# A helical minibinder against a bS18 acetyltransferase

The starting design was a 90-residue minibinder that laid three of its four helices against the [ribosomal protein bS18]-alanine N-acetyltransferase of an Actinomycetota bacterium. All structures and binding effects here were computed, and none was tested experimentally.

Target sequence: MTTSVIEVRSMRWWDIDAVDALEQALFPRDPWSIDQWWRELAQLHNHYFVVESAGELCGYAGLSISGNDADIQTIAISDSFQRQGIGRKLLDQLVDLSRDLGVTYIFLEVRSDNTSALSMYSSFGFVEISKRAKYYPDGTDAVILRRDDRESSP

Starting design: QRRRRSRRRRRRRLRRLRRLGGGGLDRRRRRRLRRRLRLAELSNEEIQEERAETLKRFLKEFKEHKKNIKKPSKSSKKMIKFLKKYYNEL

Computed backbone of the complex, before any changes:
């Protein structure tokens, strides 16, 4: 285990350029634009976070609240930092925030072939509620997952 | 509804946009619809209050950012440019 400290904090507008660099590297075919990032941060119902390892931005995630529902807009980890529990740390932050805000259902979309992400979401109580066949250009299905907070914790 | 997107339109761009990754088209449409329904529930004053809170937050963060930088920040100029675009007066 390295001695690096992993910190999750609120995303600020001065993080956008670094987040955009990660977005371009991780989603080269359909990255969000910088203008989209500004619009996401401007909306009160959106909650974005970044994760840093030894001062280096290595991931981000975002949650959008609408009534009693929430959507995980994105959750992304730099390739060099994957499989170190950082995705779980971000997801934990989003689930905790949803609970604090009284959200009943959290939704997300994920590629059906992303088995590690599916395993992580399942361990957080997400279950498949829908599938869209051949949704992605390469023919991969999209899976819609939902977490019901009424069935969790105290 | 999907059947209505006939191929007579030369736009294959509409189909290509629907084929881009980064989330389902149906899910993006559902989010846009949800957002519109939420705005329909808010009064004009509530909408203005939400926008005012966004402006107040960004300006507070601007002041915080200025205290912590030692040289001009491109991010600060981009924030001001965005606010002018977003509110037509900043």
């Amino acid at each position: 285990m390295t001695t690096s400290v992993i910190e999750v904090r609120s995303m600020r507008w001065w993080d956008i350029d670094a987040v955009d660099a990660l977005e371009q590297a991780l989603f080269p075919r359909d990255p969000w634009s910088i203008d989209q990032w500004w619009r996401e941060l401007a909306q009160l119902h959106n909650h974005y976070f970044v994760v840093e390892s030894a001062g280096e931005l290595c991931g981000y995630a975002g949650l959008s609240i609408s009534g009693n529902d929430a959507d995980i807009q994105t959750i992304a980890i730099s390739d060099s930092f994957q499989r170190q529990g950082i995705g779980r740390k971000l997801l934990d932050q989003l689930v905790d925030l949803s609970r604090d805000l009284g959200v009943t259902y959290i939704f997300l979309e994920v590629r059906s072939d992303n088995t590690s992400a599916l395993s992580m979401y399942s361990s957080f109580g997400f279950v498949e509620i829908s599938k869209r066949a051949k949704y992605y250009p390469d023919g991969t299905d999209a899976v819609i997952l939902r977490r019901d907070d009424r069935e969790s914790s105290p | 509804q999907r059947r209505r997107r006939s191929r007579r339109r030369r736009r294959r761009r509409l189909r290509r946009l629907r084929r881009l990754g980064g989330g389902g088209l149906d899910r993006r449409r559902r989010r846009r619809l949800r957002r519109r329904l939420r705005l329909a529930e808010l009064s004009n004053e509530e909408i203005q209050e939400e926008r005012a809170e966004t402006l107040k937050r960004f300006l507070k963060e601007f002041k915080e950012h200025k205290k912590n930088i030692k040289k001009p920040s491109k991010s600060s100029k981009k924030m001001i440019k965005f606010l002018k675009k977003y509110y037509n007066e900043l």

Binder helices 3 and 4 covered a hydrophobic patch formed by target W13, W14, W38, L41 and A42. Arginines on helix 2 paired with target D71 and E109. Each mutant was built from the best design so far, called the template.

## Helices 2 to 4 and the target's tryptophans

The E50H/R57M/E61I/S76H mutant was predicted to perform worse than the template. It had no reliable pose. Binder R57 had hydrogen-bonded to the backbone of target L41, and binder E61 to target W13. Neither methionine nor isoleucine has a polar group to substitute, which may explain the decline.

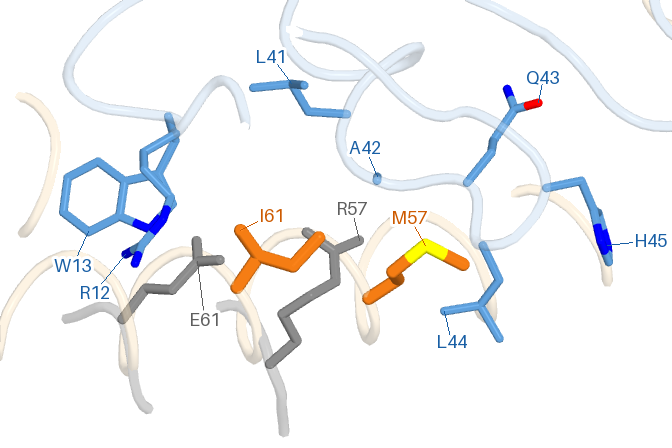
E61I and R57M laid onto the earlier pose near target W13 and L41, with old side chains gray, new ones orange and target residues blue. These views use one predicted model apiece and draw its polar contacts as dashes; some don't hold up in repeat predictions, and the text doesn't count them.

The sequence containing R31Q/H65Y/S75A/K78H was predicted to bind about as tightly as the template. In a shifted pose, binder Y65 and A75 still lay against target W13 and W14. Binder H78 traded a salt bridge with target D17 for packing on W38, and binder Q31 only grazed target Q36. Gains and losses may have balanced.

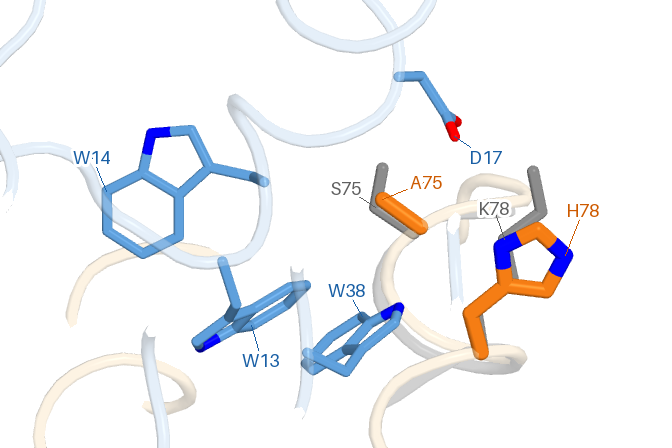
S75A and K78H with target W13, W14, D17 and W38.

G23P/R34K/E50Q/K78H yielded a binder expected to grip about as firmly as the template. The pose was different, and binder positions 34 and 78 lost their salt bridges to target D71 and D17. Binder Q50 still touched target L44, while P23 found no steady partner. These contacts did not explain the even result.

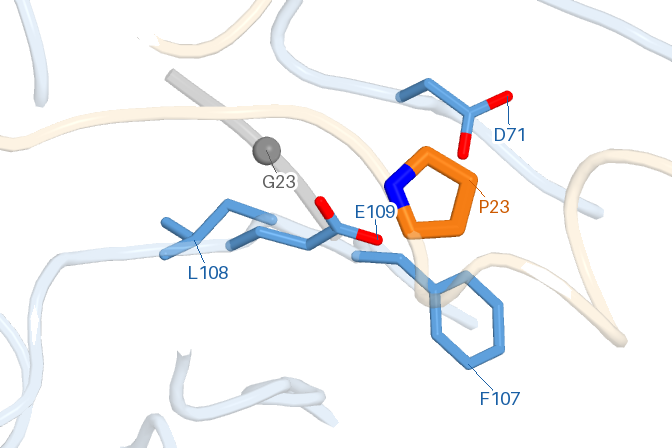
G23P near target D71, F107 and E109, with the old binder laid onto the new pose.

The F58Q/E61D/M79S/F82Q mutant seemed, in the model, to bind less strongly than the template. No dependable pose emerged. Binder F58, M79 and F82 had all rested on target W38, the first two also on W13. Polar replacements probably covered these broad, greasy rings poorly.

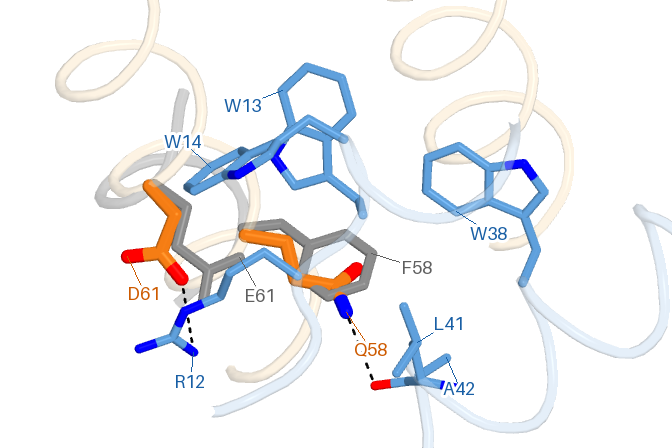
F58Q and E61D with target R12, W13, W14, W38, L41 and A42.

Predicted binding was impaired in the L20F/F58I/S75N/S76T mutant. Its placement was uncertain. Binder F58 had spanned target W13, W38, L41 and A42, and the smaller, branched isoleucine may have fitted less well, although any of the other edits could have contributed.

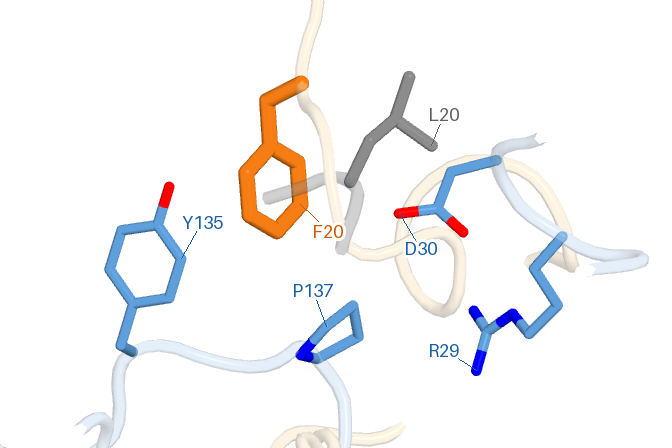
L20F laid onto the earlier pose near target R29, D30, Y135 and P137.

Against the target, E61D/F62M/K78R/F82L was computed to do worse than the template. It did not dock convincingly. The edits removed two aromatic rings that had met target W13 and W38. They also shortened binder E61, perhaps putting its hydrogen bond to target W13 out of reach.

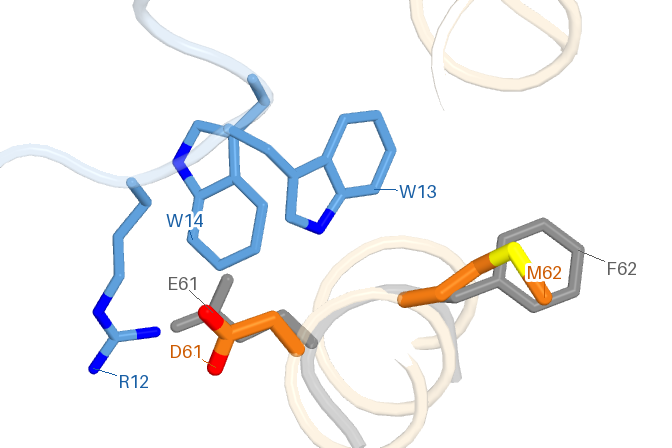
E61D and F62M beside target R12, W13 and W14.

The sequence containing R34N/F62V bound with roughly unchanged predicted tightness. It adopted a different pose, in which binder N34 lacked the old salt bridge to target D71 but binder V62 still touched target W13. Neither original side chain appeared indispensable at this stage.

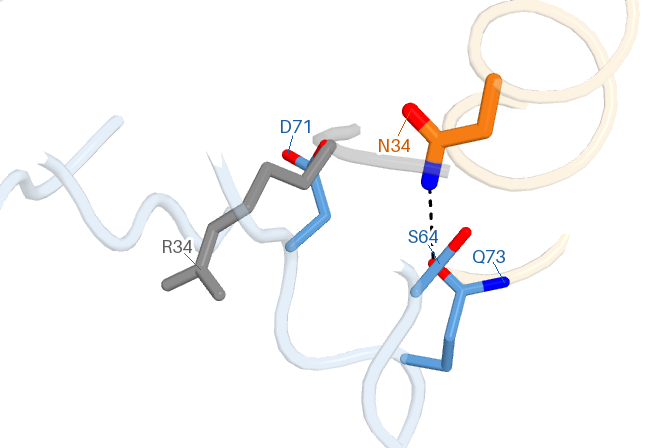
R34N near target S64, D71 and Q73, with the old binder laid onto the new pose.

F58A/K85M yielded a binder predicted to grip less firmly than the template. Its pose was unresolved. Alanine removed the ring at the center of the hydrophobic contact, and methionine removed the charge that had paired with target D35. Either loss could have been responsible.

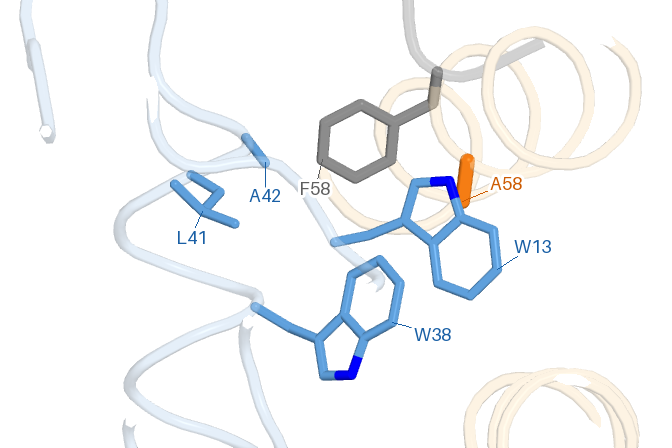
F58A facing target W13, W38, L41 and A42.

The R31M/E61K mutant appeared, by calculation, to bind more weakly than the template. The model could not place it with confidence. Binder R31 had touched target D71, and binder E61 had lain against target R12, W13 and W14. Lysine beside that arginine might be repelled, though the uncharged I61 and the shorter, acidic D61 had also occurred in weaker mutants.

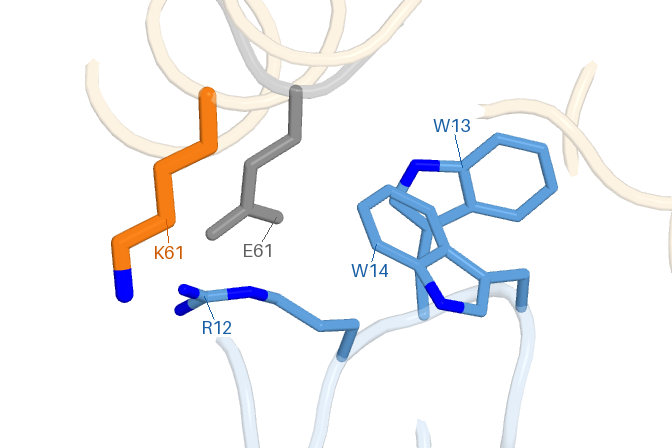
E61K beside target R12, W13 and W14.

## The glycine loop, helix 2 and their neighbors

In binding terms, G23Y/G24Y/T54L/R57F was predicted to be impaired. No trustworthy pose was found. The binder's two loop glycines had made no steady target contact, but its T54 and R57 had hydrogen-bonded to the backbone of target A42 and L41. Leucine and phenylalanine side chains cannot do so, and the tyrosines may also have constrained the loop.

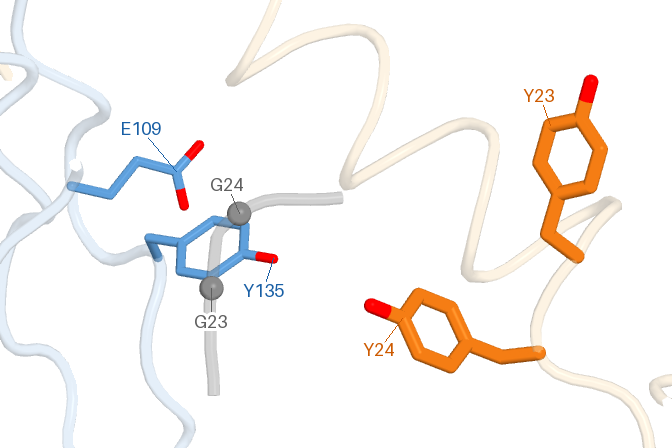
G23Y and G24Y laid onto the earlier pose near target E109 and Y135.

The G23P/R31Q/R35M/F82Y mutant was predicted to perform better than the template, and replaced it. The pose shifted. Binder Q31 left target D71 to lie against W32, Q36 and E40, hydrogen-bonding to the last. Binder M35 settled along target R39, E40 and Q43, where the arginine had only brushed Q43. Binder Y82 kept target W38 and R39 but lost A42.

Binder P23 lightly touched target residues 133–135, G24 gained a backbone hydrogen bond with target Y135, and binder R19 paired with target D71. Neutral side chains may have let helix 2 sit closer to target R39. However, G23P and R31Q had each appeared in a mutant with no predicted gain, so the credit belonged to the combination.

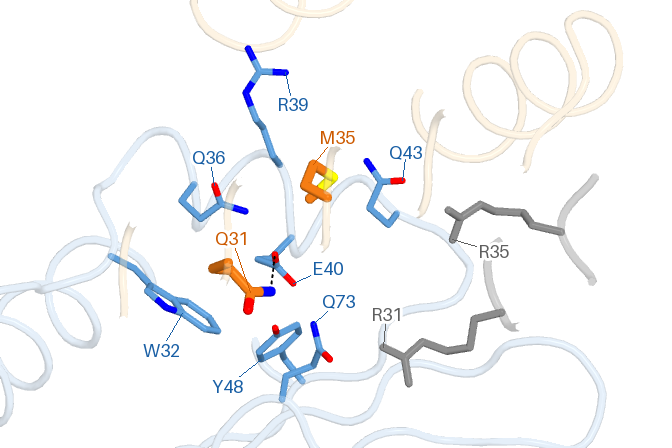
R31Q and R35M near target W32, Q36, R39, E40 and Q43, with the old binder laid onto the new pose.

The sequence containing R15E/Q31H/F58V was predicted to bind far more loosely than this template. It lacked a credible pose. Binder R15 had hydrogen-bonded to target S66, and binder Q31 to target E40. Charge reversal and a stiffer histidine may have disrupted those bonds, while valine again shrank the side chain at binder position 58.

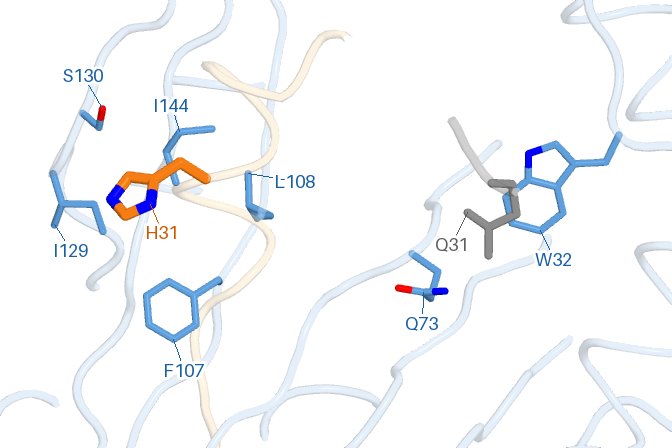
Q31H laid onto the earlier pose, with target W32, Q73 and F107 among the residues drawn.

L20F/E50Y/Y82F yielded a binder expected to grip less firmly than the template. Binder Y50 added a hydrogen bond to target Q43, and F82 regained target A42. But the pose shifted: binder F20 lost the leucine's contacts with target R132, and binder R19 lost its salt bridges to target D69 and D71. Those losses plausibly outweighed the local gains.

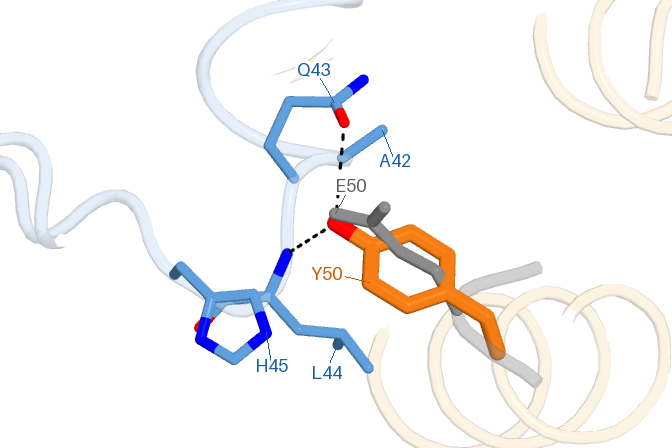
E50Y with target A42, Q43, L44 and H45.

The R28Q/S76T mutant seemed, in the model, to bind more strongly than the template, and became the new one. Binder R28 had bonded to the backbone of target D30 and P31. Glutamine instead packed on target W32 and Q36 and hydrogen-bonded to Q36 and the S33 backbone, as suits an amide that can both donate and accept. Binder T76 bonded to target D17 and touched W38, whereas serine had only grazed W13. Salt bridges from helix 1 also rearranged, and neither edit was tested alone.

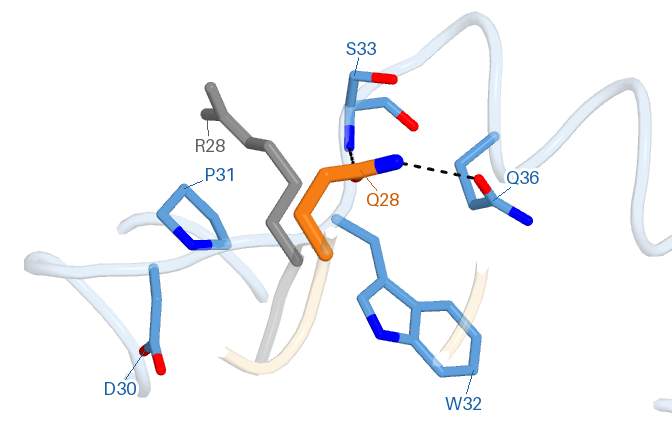
R28Q with target D30, P31, W32, S33 and Q36.

## Helices 3 and 4 from target W13 to L44

Predicted binding was severely impaired in the E50D/F58M/S73F/I80V mutant. It had no well-defined pose. Phenylalanine removed the hydroxyl through which binder S73 had bonded to target D17, and binder positions 50 and 80 were shortened beside target L44 and W13. Methionine at binder position 58, though hydrophobic, may have been a poor substitute for a flat ring.

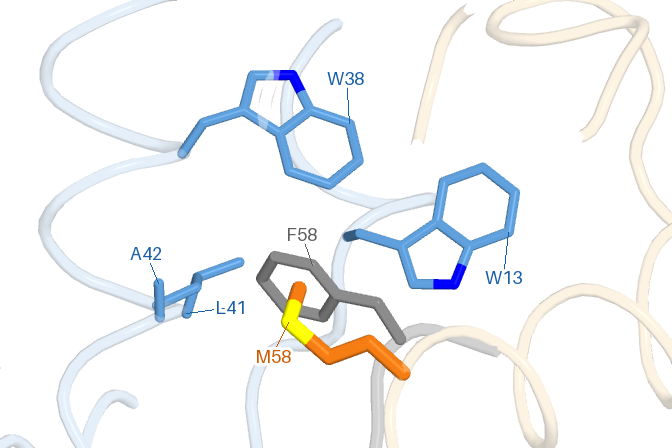
F58M facing target W13, W38, L41 and A42.

Against the target, E53Q/H65Y/S75A was predicted to perform far better than the template, and was carried forward. Binder Q53 and Y65 kept their predecessors' partners, target L44 and W14, while position 75 moved from target I34 to W13. Binder F62 gained target W14, M79 gained W13, and K78 paired with D17, although binder E61 lost its hydrogen bond to target W13.

A larger ring and a small, helix-favoring alanine may have improved the fit around the tryptophans, and glutamine removed a charge beside a leucine. Yet H65Y and S75A had been part of an earlier mutant with no predicted gain, so any benefit from them probably depended on context.

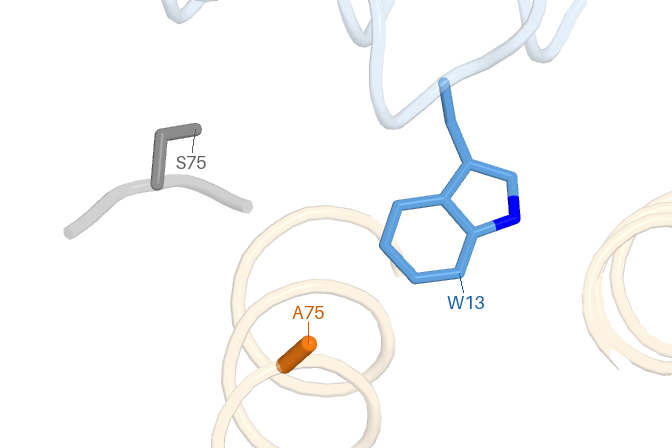
S75A beside target W13, with the old binder laid onto the new pose.

The sequence containing L39P/Q53I was predicted to bind far more loosely than the template. No secure pose remained. Binder L39 had only skimmed target Q43, but proline lacks a backbone NH and could have distorted helix 2. Isoleucine might equally have fitted poorly where binder Q53 had met target L44.

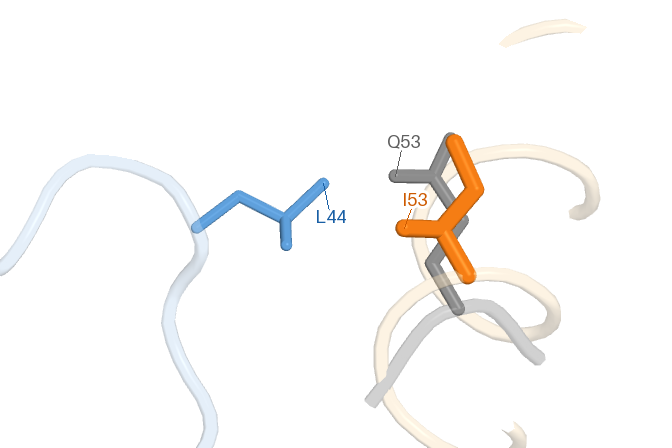
Q53I beside target L44.

## The interface as a whole

The best design combined G23P/R28Q/R31Q/R35M/E53Q/H65Y/S75A/S76T/F82Y. It was predicted to bind far better than the starting design, with a confidently modeled interface.

Final design: QRRRRSRRRRRRRLRRLRRLGGPGLDRQRRQRLRMRLRLAELSNEEIQEERAQTLKRFLKEFKEYKKNIKKPSKATKKMIKYLKKYYNEL

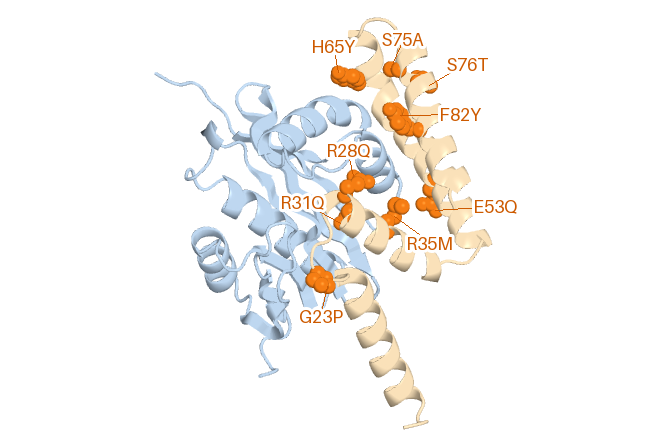
The final complex, with the target pale blue, the binder pale orange and side chains that differ from the start as orange spheres.

The predictions favored covering target W13, W14 and W38 with aromatic and hydrophobic side chains: binder F58, F62, Y65, M79 and Y82, with a small alanine at 75. On helix 2, they favored neutral side chains, namely glutamines at 28 and 31 to bond with target Q36 and E40, and methionine at 35 along target R39 and Q43.

Around this core, the favored design kept polar groups. Binder T54 and R57 bonded to the target backbone, Q53 lay on target L44, and binder R19, K78 and K85 paired with target D71, D17 and D35. In the loop, binder P23 and G24 met target K134 and Y135.

The predictions argued against replacing binder F58 or E61, stripping the hydrogen-bonding groups from positions 54 and 57, enlarging L20 to phenylalanine, or putting proline into helix 2. Each of these edits occurred only in mutants predicted to be weaker, but always alongside others, so its individual cost remained an inference.